The target is a thioesterase domain-containing protein from Halobacteria. The site lies mainly on its β-strands and the loops between them, where small nonpolar side chains sit among many acidic ones.

Target sequence: MSLQSMFNDIPFVKRLGMEITAVEDGAAVGELPLQDSHSSNPESMIAHGGVTYSLVDTVGGAAVVSQSGTVSPTVDMRIDYLAPATADLRAEAEVVRNGGSVAVVDVEVYDADDHHIASARGTYKTDGERGESPWTKGVDESAVKQLTDD

The binder is a three-helix minibinder of 74 residues, with the starting sequence: SKKATVKYLEIVMVRIKRALPDNPEAKELIKQYDAVARTKSLDKLYDFYKRHIDLIEKLYREYKVKKAARDALQ

Backbone model:
């Protein structure tokens, strides 16, 4: 079981049809083929900003967990929506700071026509939550850690 | 495997793109890579990696130098 497949099995990830295609040591790539249900316009394809956000958050989270080895909830995400999202999306993430308690990640979103759709910076809590919490319930944290140890 | 090589390539290209935005060799490599990546063809991506391996690895070493310098400031 890979970290990539663990993220791709998340119910919301599957519901939106996105896929993490690569993840390694603080970097990740994900794709989201657009479907009619993603559109904010019934007459044409313009993906809702929340769809783009979901891709950003997921791919950024994968990049972070690949270094932190633990469930790392999102603390904050700032997104600049630069162009309408009218074709299939690709997100590229790289962790730019990992201070042991919080990680900072940059995420860029492009579409299949190479338009720059969005640019984001997120922060994730990486110091692990011991004991039961909403984020760790049902997650085998030792298994997550093993997937990130080399 | 060919699939593992292409996953490696995807990550390396993200890192090169972000670390070397003004490097002319990187800019040209990224343009060519993006065109090949749009095909969604594992074989074409693998061939791209083989054709450009020396440049890719050179630029990836430059990324690693920048990363090490950044990490030393933290």
């Amino acid at each position: 079981m890979s970290l990539q497949s663990m993220f791709n099995d998340i119910p919301f990830v599957k519901r939106l049809g996105m896929e993490i295609t690569a993840v390694e040591d603080g970097a990740a790539v994900g794709e989201l083929p657009l479907q009619d249900s993603h559109s904010s316009n019934p007459e044409s394809m313009i993906a809702h900003g929340g769809v783009t956000y979901s891709l950003v958050d997921t791919v950024g989270g994968a990049a972070v967990v690949s270094q932190s080895g633990t469930v790392s909830p999102t603390v904050d995400m700032r997104i600049d929506y630069l162009a309408p999202a009218t074709a299939d999306l690709r997100a590229e993430a790289e962790v730019v700071r990992n201070g042991g308690s919080v990680a900072v990640v940059d995420v860029e979103v492009y579409d299949a026509d190479d338009h720059h759709i969005a640019s984001a910076r997120g922060t994730y809590k990486t110091d692990g939550e011991r004991g039961e919490s909403p984020w760790t319930k049902g997650v085998d944290e030792s298994a997550v850690k093993q997937l990130t140890d080399d | 495997s060919k699939k593992a090589t292409v996953k490696y390539l995807e990550i390396v290209m993200v890192r090169i793109k972000r670390a070397l935005p003004d490097n002319p060799e990187a800019k040209e490599l990224i343009k060519q890579y993006d065109a090949v990546a749009r095909t969604k063809s594992l074989d074409k991506l693998y061939d791209f990696y083989k054709r450009h391996i020396d440049l890719i690895e050179k630029l990836y070493r430059e990324y690693k130098v920048k990363k090490a310098a950044r990490d030393a400031l933290q």

All structures and binding effects are computational predictions, with no experimental measurement behind them. Each trial modifies the best design so far, called the reference, and is compared with it. The starting design is the first reference.

Trial 1 combines Arg38→Tyr in helix 2 with Gln74→Tyr at the C-terminus, and the binder is predicted to hold the target more loosely. In the reference, Arg38 forms a salt bridge with target Asp114, and Gln74 hydrogen-bonds to the backbone of target Val96. The variant cannot be placed reliably on the target, so its contacts are unknown and neither substitution can be singled out.

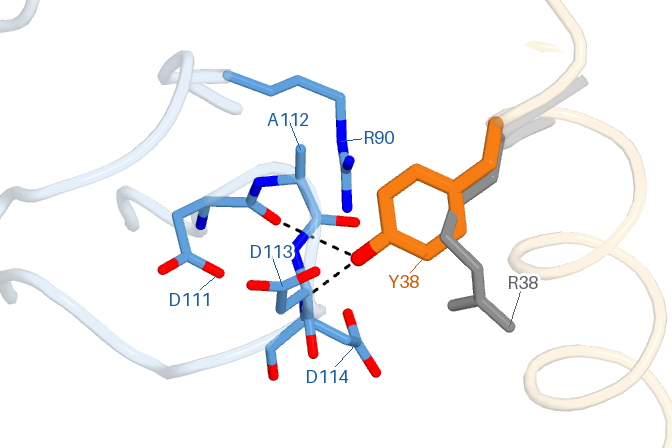
Arg38→Tyr near target Ala112, Asp113 and Asp114, with the old side chain in gray, the new one in orange and target residues in blue. These views use one predicted model apiece and draw its polar contacts as dashes; the text goes by what most predictions agree on, which may be fewer bonds.

If Tyr8→His is made in helix 1, as in trial 2, binding is expected to be far better. Tyr8 has no lasting contact with the target, whereas His8 rests against target Glu24 and hydrogen-bonds to it. The smaller ring probably brings a donor within better reach of the carboxylate. Binder Glu10, Ile11 and Lys17 also gain packing, although Arg18 loses its salt bridge to target Glu108. This variant becomes the reference.

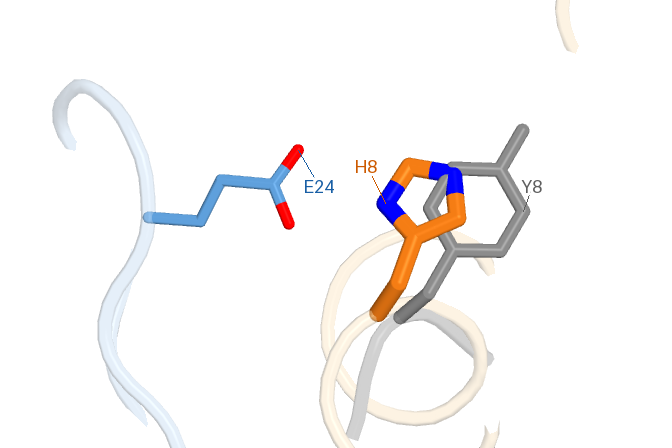
Tyr8→His beside target Glu24.

The computed outcome for Ile11→Val in trial 3 is a loss. From helix 1, Ile11 covers target Ala22, Val23, Glu24, Ala27 and Ala28. Valine, one carbon smaller, retains only Glu24 and Ala27, which suggests that it leaves this largely nonpolar patch underfilled.

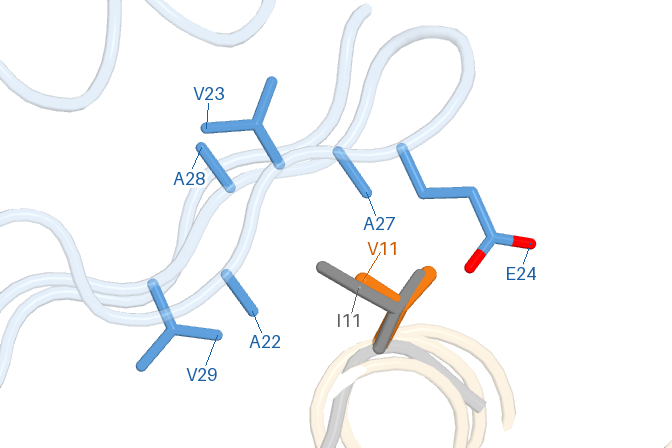
Ile11→Val against target Ala22, Val23, Glu24, Ala27 and Ala28.

In the Tyr63→His variant of trial 4, the modelled association is weaker than in the reference. Tyr63 reaches from helix 3 to hydrogen-bond with target Glu94, which the shorter histidine only grazes. Binder Arg15 also loses its hydrogen bond to the backbone of target Glu24. Position 63 appears to need the reach of the tyrosine hydroxyl.

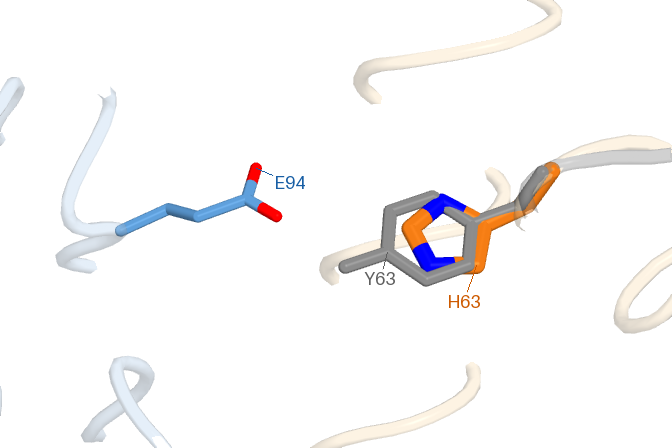
Tyr63→His beside target Glu94.

The binder bearing Lys17→Arg and Arg38→Ile, in trial 5, is predicted to stick less well than the reference. Arg17 in helix 1 keeps the salt bridge to target Glu92 and stays near the like charge of target Arg90, but lacks lysine's packing against target Tyr110. Ile38 cannot pair with target Asp114, and binder Gln74 loses its hydrogen bond to the target backbone. Either substitution could be responsible.

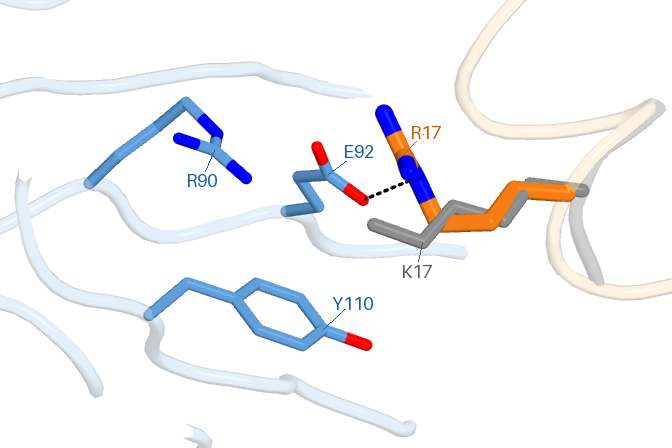
Lys17→Arg among target Arg90, Glu92 and Tyr110.

Once Ile11→Leu is introduced in trial 6, the binder is computed to bind far more loosely. Leucine meets the same target residues as isoleucine, but nearby contacts shift. Binder Glu10 loses its packing with target Ala22, Arg15 its bond to the target Glu24 backbone, and Arg18 its packing with target Glu94, though Arg18 regains the bridge to target Glu108. Leucine's different branching may alter how helix 1 is seated.

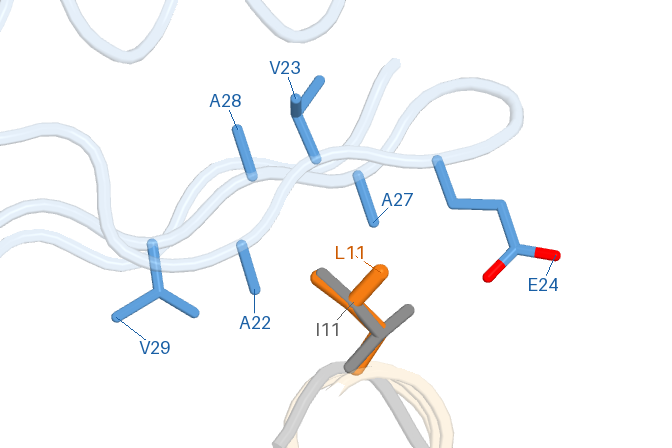
Ile11→Leu against target Ala22, Val23, Glu24, Ala27 and Ala28.

If His8→Lys and Arg70→Ile are made together, as in trial 7, binding is expected to be far poorer. Lys8 forms a salt bridge with target Glu24 in place of histidine's hydrogen bond and packing, while Ile70 in helix 3 gives up arginine's contact with target Val96. An opposite charge may be a poor substitute for a well-fitted ring, but the two effects are not separated.

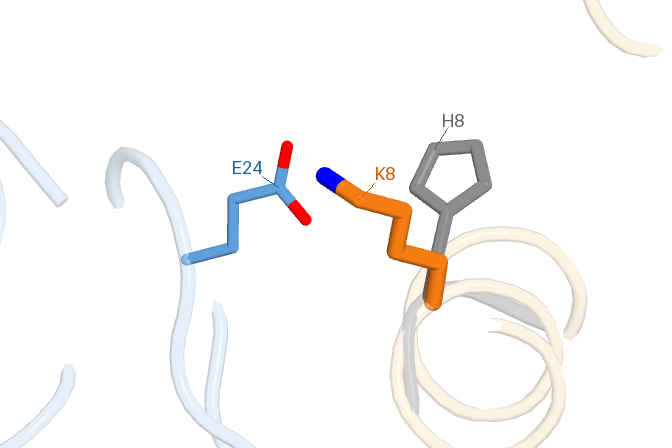
His8→Lys beside target Glu24.

For Arg15→His with Gln74→Tyr, in trial 8, the predicted outcome is a large loss. Arg15 in helix 1 hydrogen-bonds to the backbone of target Glu24 and Asp25 and forms a salt bridge with target Glu94. His15 keeps the Asp25 bond and contacts target Ala27 and Glu94, but lacks the Glu24 bond and the ion pair. Tyr74 stays against target Arg97 without bonding to target Val96, and binder Glu10 loses contacts too. New interactions, including a hydrogen bond from binder Tyr60 to target Asp25, evidently do not compensate.

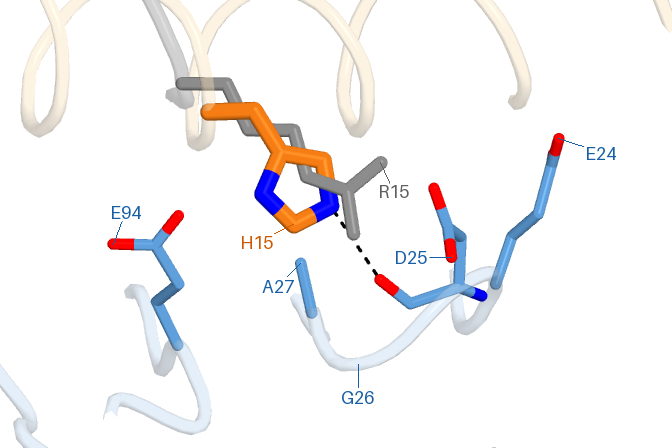
Arg15→His near target Glu24, Asp25, Ala27 and Glu94.

In trial 9, the variant with Ile11→Arg and Arg70→Tyr has a far weaker modelled association than the reference. No dependable bound arrangement emerges. Forcing a long, charged side chain onto the patch that Ile11 covers is a plausible cause, although replacing Arg70, which lies against target Val96, may contribute.

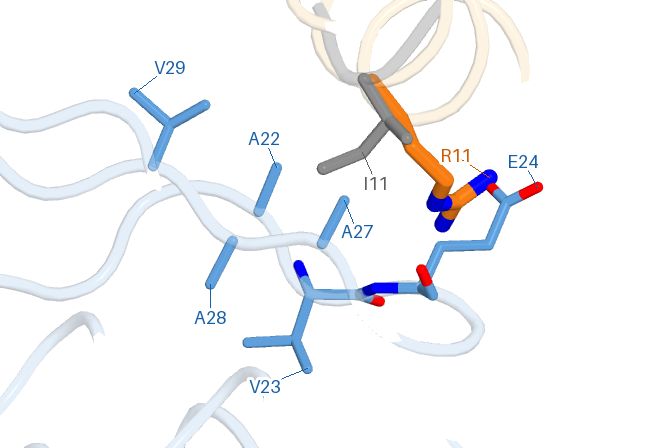
Ile11→Arg, with the variant laid onto the earlier design's pose, near target Ala22, Val23, Glu24 and Ala27.

The binder bearing Val14→Asn, in trial 10, is predicted to stick far worse than the reference. Val14 lies about one helical turn from Ile11 and presses against target Glu92. With asparagine the binding mode is uncertain, so new contacts offer no explanation. A polar amide is probably costly to bury here, even beside a charged target residue.

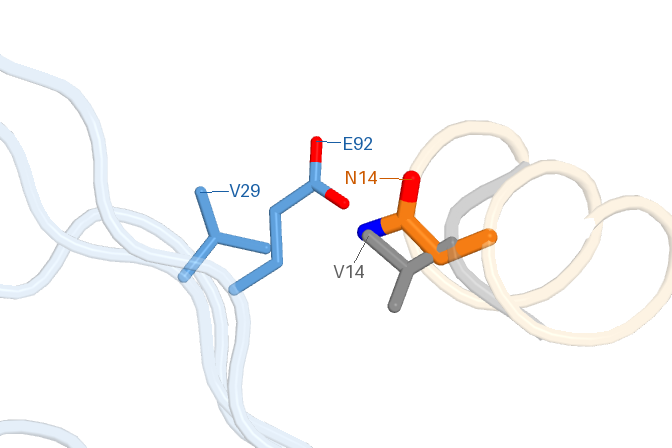
Val14→Asn near target Val29 and Glu92.

With Asp34→Asn in helix 2, the binder of trial 11 is computed to bind more tightly. Asp34 holds a negative charge close to target Asp114, whereas the neutral, similarly sized asparagine settles against that residue. Relief of charge repulsion is the likely reason. This variant, carrying His8 and Asn34, becomes the reference.

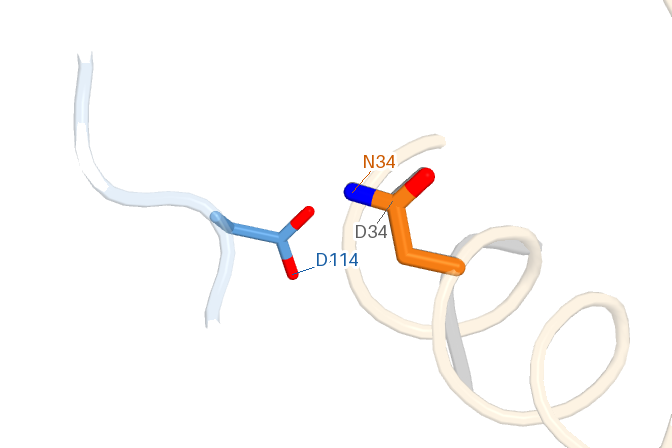
Asp34→Asn beside target Asp114.

If Arg38→Lys and Arg70→Gln are made, as in trial 12, binding is expected to be comparable. Lys38 only brushes target Ala112 and Asp114, losing arginine's salt bridge, and neither Arg70 in this reference nor Gln70 has a persistent target contact. The bridge from position 38 thus seems dispensable in this setting. The reference is unchanged.

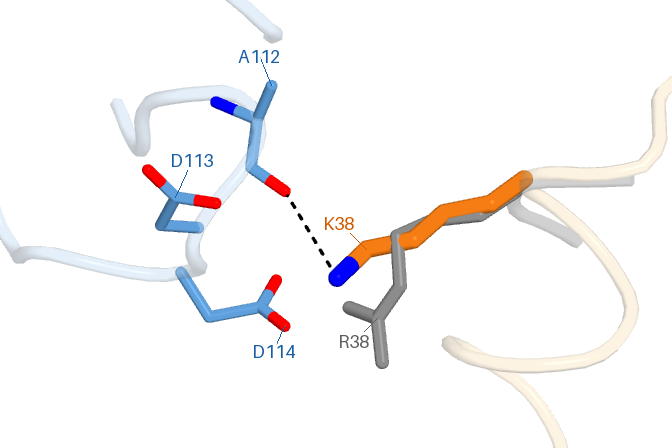
Arg38→Lys near target Ala112, Asp113 and Asp114.

The predicted outcome for Lys7→Glu with Glu10→Ala, both in helix 1, is a gain in trial 13. Lys7 hydrogen-bonds to target Gln4. Glu10 hydrogen-bonds to target Thr21 and lies against target Ala22 and Val29, but is also close to the negative charge of target Glu31. Both replacements make only marginal contact. Removing that repulsion, perhaps helped by alanine's preference for helices, may outweigh the lost contacts, though this trial alone cannot apportion the gain. Both substitutions enter the reference.

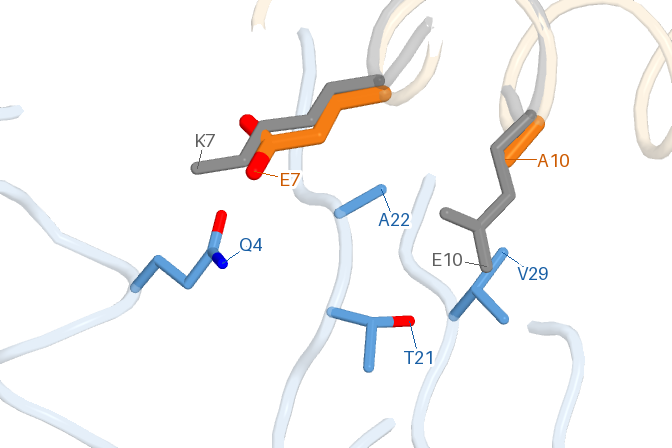
Lys7→Glu and Glu10→Ala near target Gln4, Thr21, Ala22 and Val29.

In the Arg15→Glu variant of trial 14, the modelled association is far weaker than in the reference. Arginine donates hydrogen bonds to the backbone of target Glu24 and Asp25. Glutamate cannot do so, and it places a negative charge near target Glu94. Both effects probably contribute.

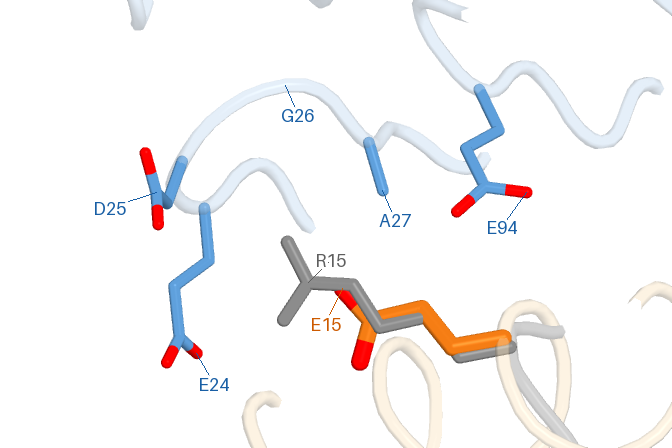
Arg15→Glu near target Glu24, Asp25 and Glu94.

The binder bearing Ile11→Lys and Lys17→Ile, in trial 15, is predicted to stick far worse than the reference. Its position on the target is unresolved. The pair puts a charge where Ile11 supplies nonpolar packing and removes the charge that pairs with target Glu92. The result resembles that of the Arg11 variant, although neither trial tests a charge at position 11 alone.

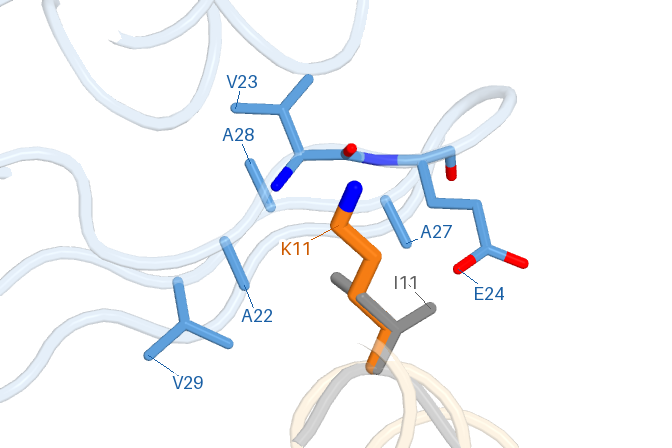
Ile11→Lys, with the variant laid onto the earlier design's pose, near target Ala22, Val23, Glu24 and Ala27.

Once Glu7→Asp and Ala10→Gly are introduced in trial 16, the binder is computed to bind more loosely. The contacts explain little, since both positions only skim the target before and after, with Gly10 losing a faint contact to target Ala22. Aspartate and glycine favor helices less than the residues they replace, so helix 1 may be less stable.

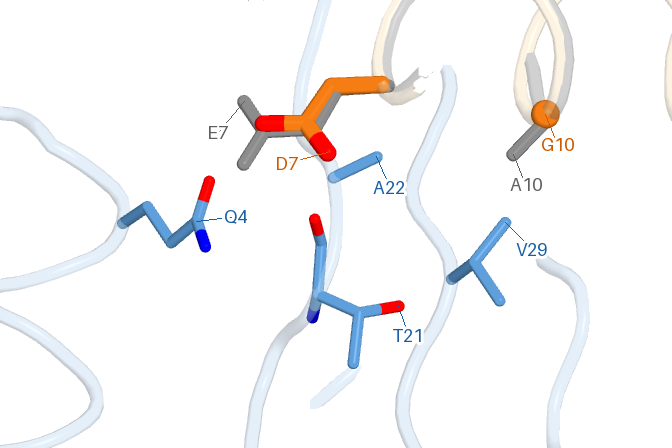
Glu7→Asp and Ala10→Gly near target Gln4, Thr21, Ala22 and Val29.

If Arg15→Lys and Asn34→Lys are made, as in trial 17, binding is expected to be about the same. Lys15 loses the backbone bond to target Glu24 but keeps that to target Asp25, adding a salt bridge with Asp25 and packing against target Ala27. Lys34 forms a salt bridge with target Asp114 while binder Arg38 loses its own. These exchanges appear to balance, and the reference is retained.

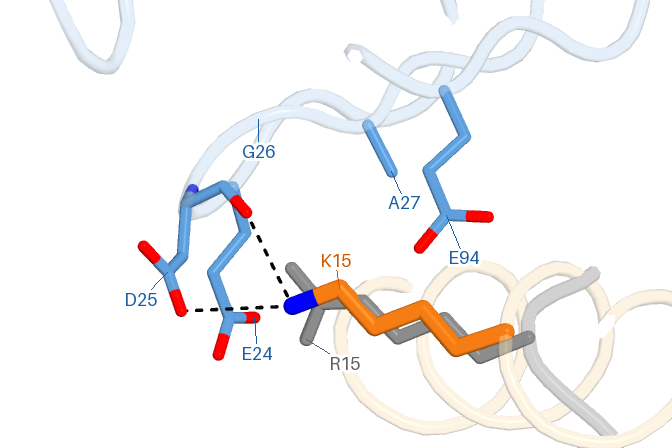
Arg15→Lys near target Glu24, Asp25, Ala27 and Glu94.

For His8→Tyr with Ile11→Leu, in trial 18, the computed outcome is a loss. Tyr8 scarcely meets target Glu24 and lacks histidine's hydrogen bond, while Leu11 again covers the same target residues as isoleucine. The direction agrees with the earlier single substitutions at both positions, although their large effects do not simply add.

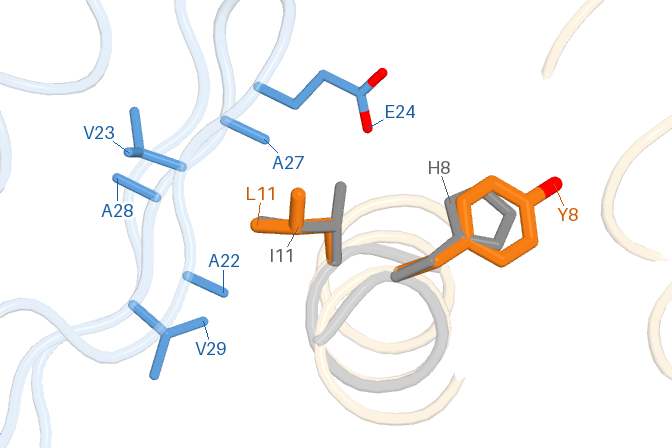
His8→Tyr and Ile11→Leu near target Ala22, Val23, Glu24, Ala27 and Ala28.

In the Glu7→Lys variant of trial 19, the modelled association is about as strong as in the reference, which is kept. Lysine restores the hydrogen bond to target Gln4, where glutamate makes only glancing contact, without evident benefit. Since either residue serves at position 7, the gain in trial 13 most likely comes from Glu10→Ala.

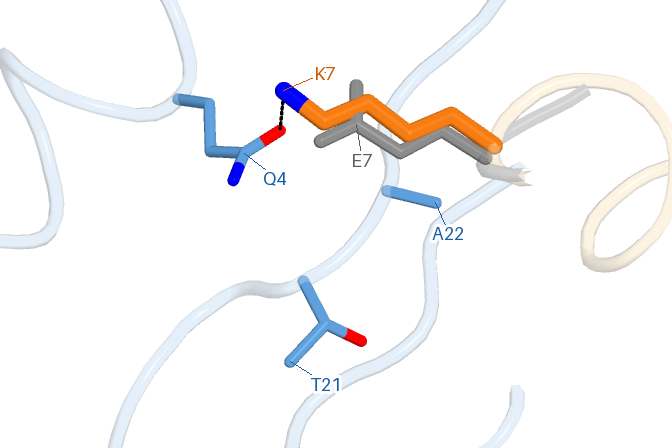
Glu7→Lys near target Gln4, Thr21 and Ala22.

The best design overall is that of trial 13, carrying Lys7→Glu, Tyr8→His, Glu10→Ala and Asp34→Asn. It is predicted to bind far better than the starting design, and its interface is modelled with confidence.

Final sequence: SKKATVEHLAIVMVRIKRALPDNPEAKELIKQYNAVARTKSLDKLYDFYKRHIDLIEKLYREYKVKKAARDALQ

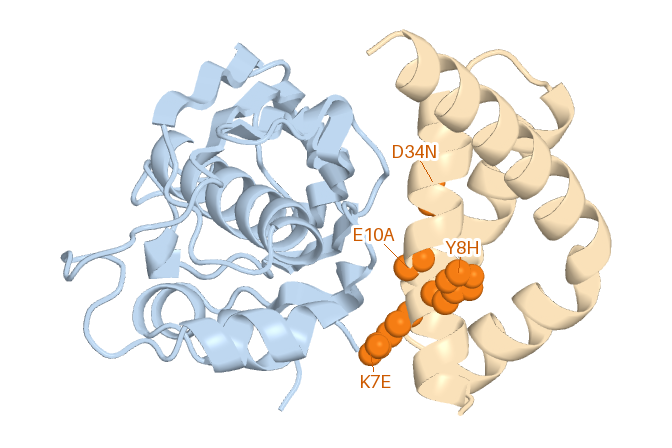
The whole final complex, with the target in pale blue, the binder in pale orange and the side chains that differ from the start as orange spheres.

Against this target, the predictions favor an interface carried by binder helix 1, with closely fitted nonpolar residues flanked by hydrogen-bond donors. Position 11 does best with isoleucine on the patch around target Ala22 and Ala27, position 14 prefers valine to asparagine, and position 8 favors histidine directed at target Glu24. Position 15 suits a long, positive donor to the backbone around target Asp25, either arginine or, in the one pairing tested, lysine. From helix 3, Tyr63 supplies the reach to target Glu94. Binder Lys17, Arg18 and Lys40 add salt bridges to the acidic strands, although none is tested alone.

The predictions also favor neutral residues over acidic ones where the binder approaches target carboxylates, as with Asn34 near target Asp114 and Ala10 near target Glu31. Positions 7, 38 and 70 tolerate some polar alternatives. The changes they disfavor are a smaller, differently branched or charged residue at position 11, a negative charge at position 10, 15 or 34, a shorter side chain at position 63 and, more tentatively, residues that weaken helix 1.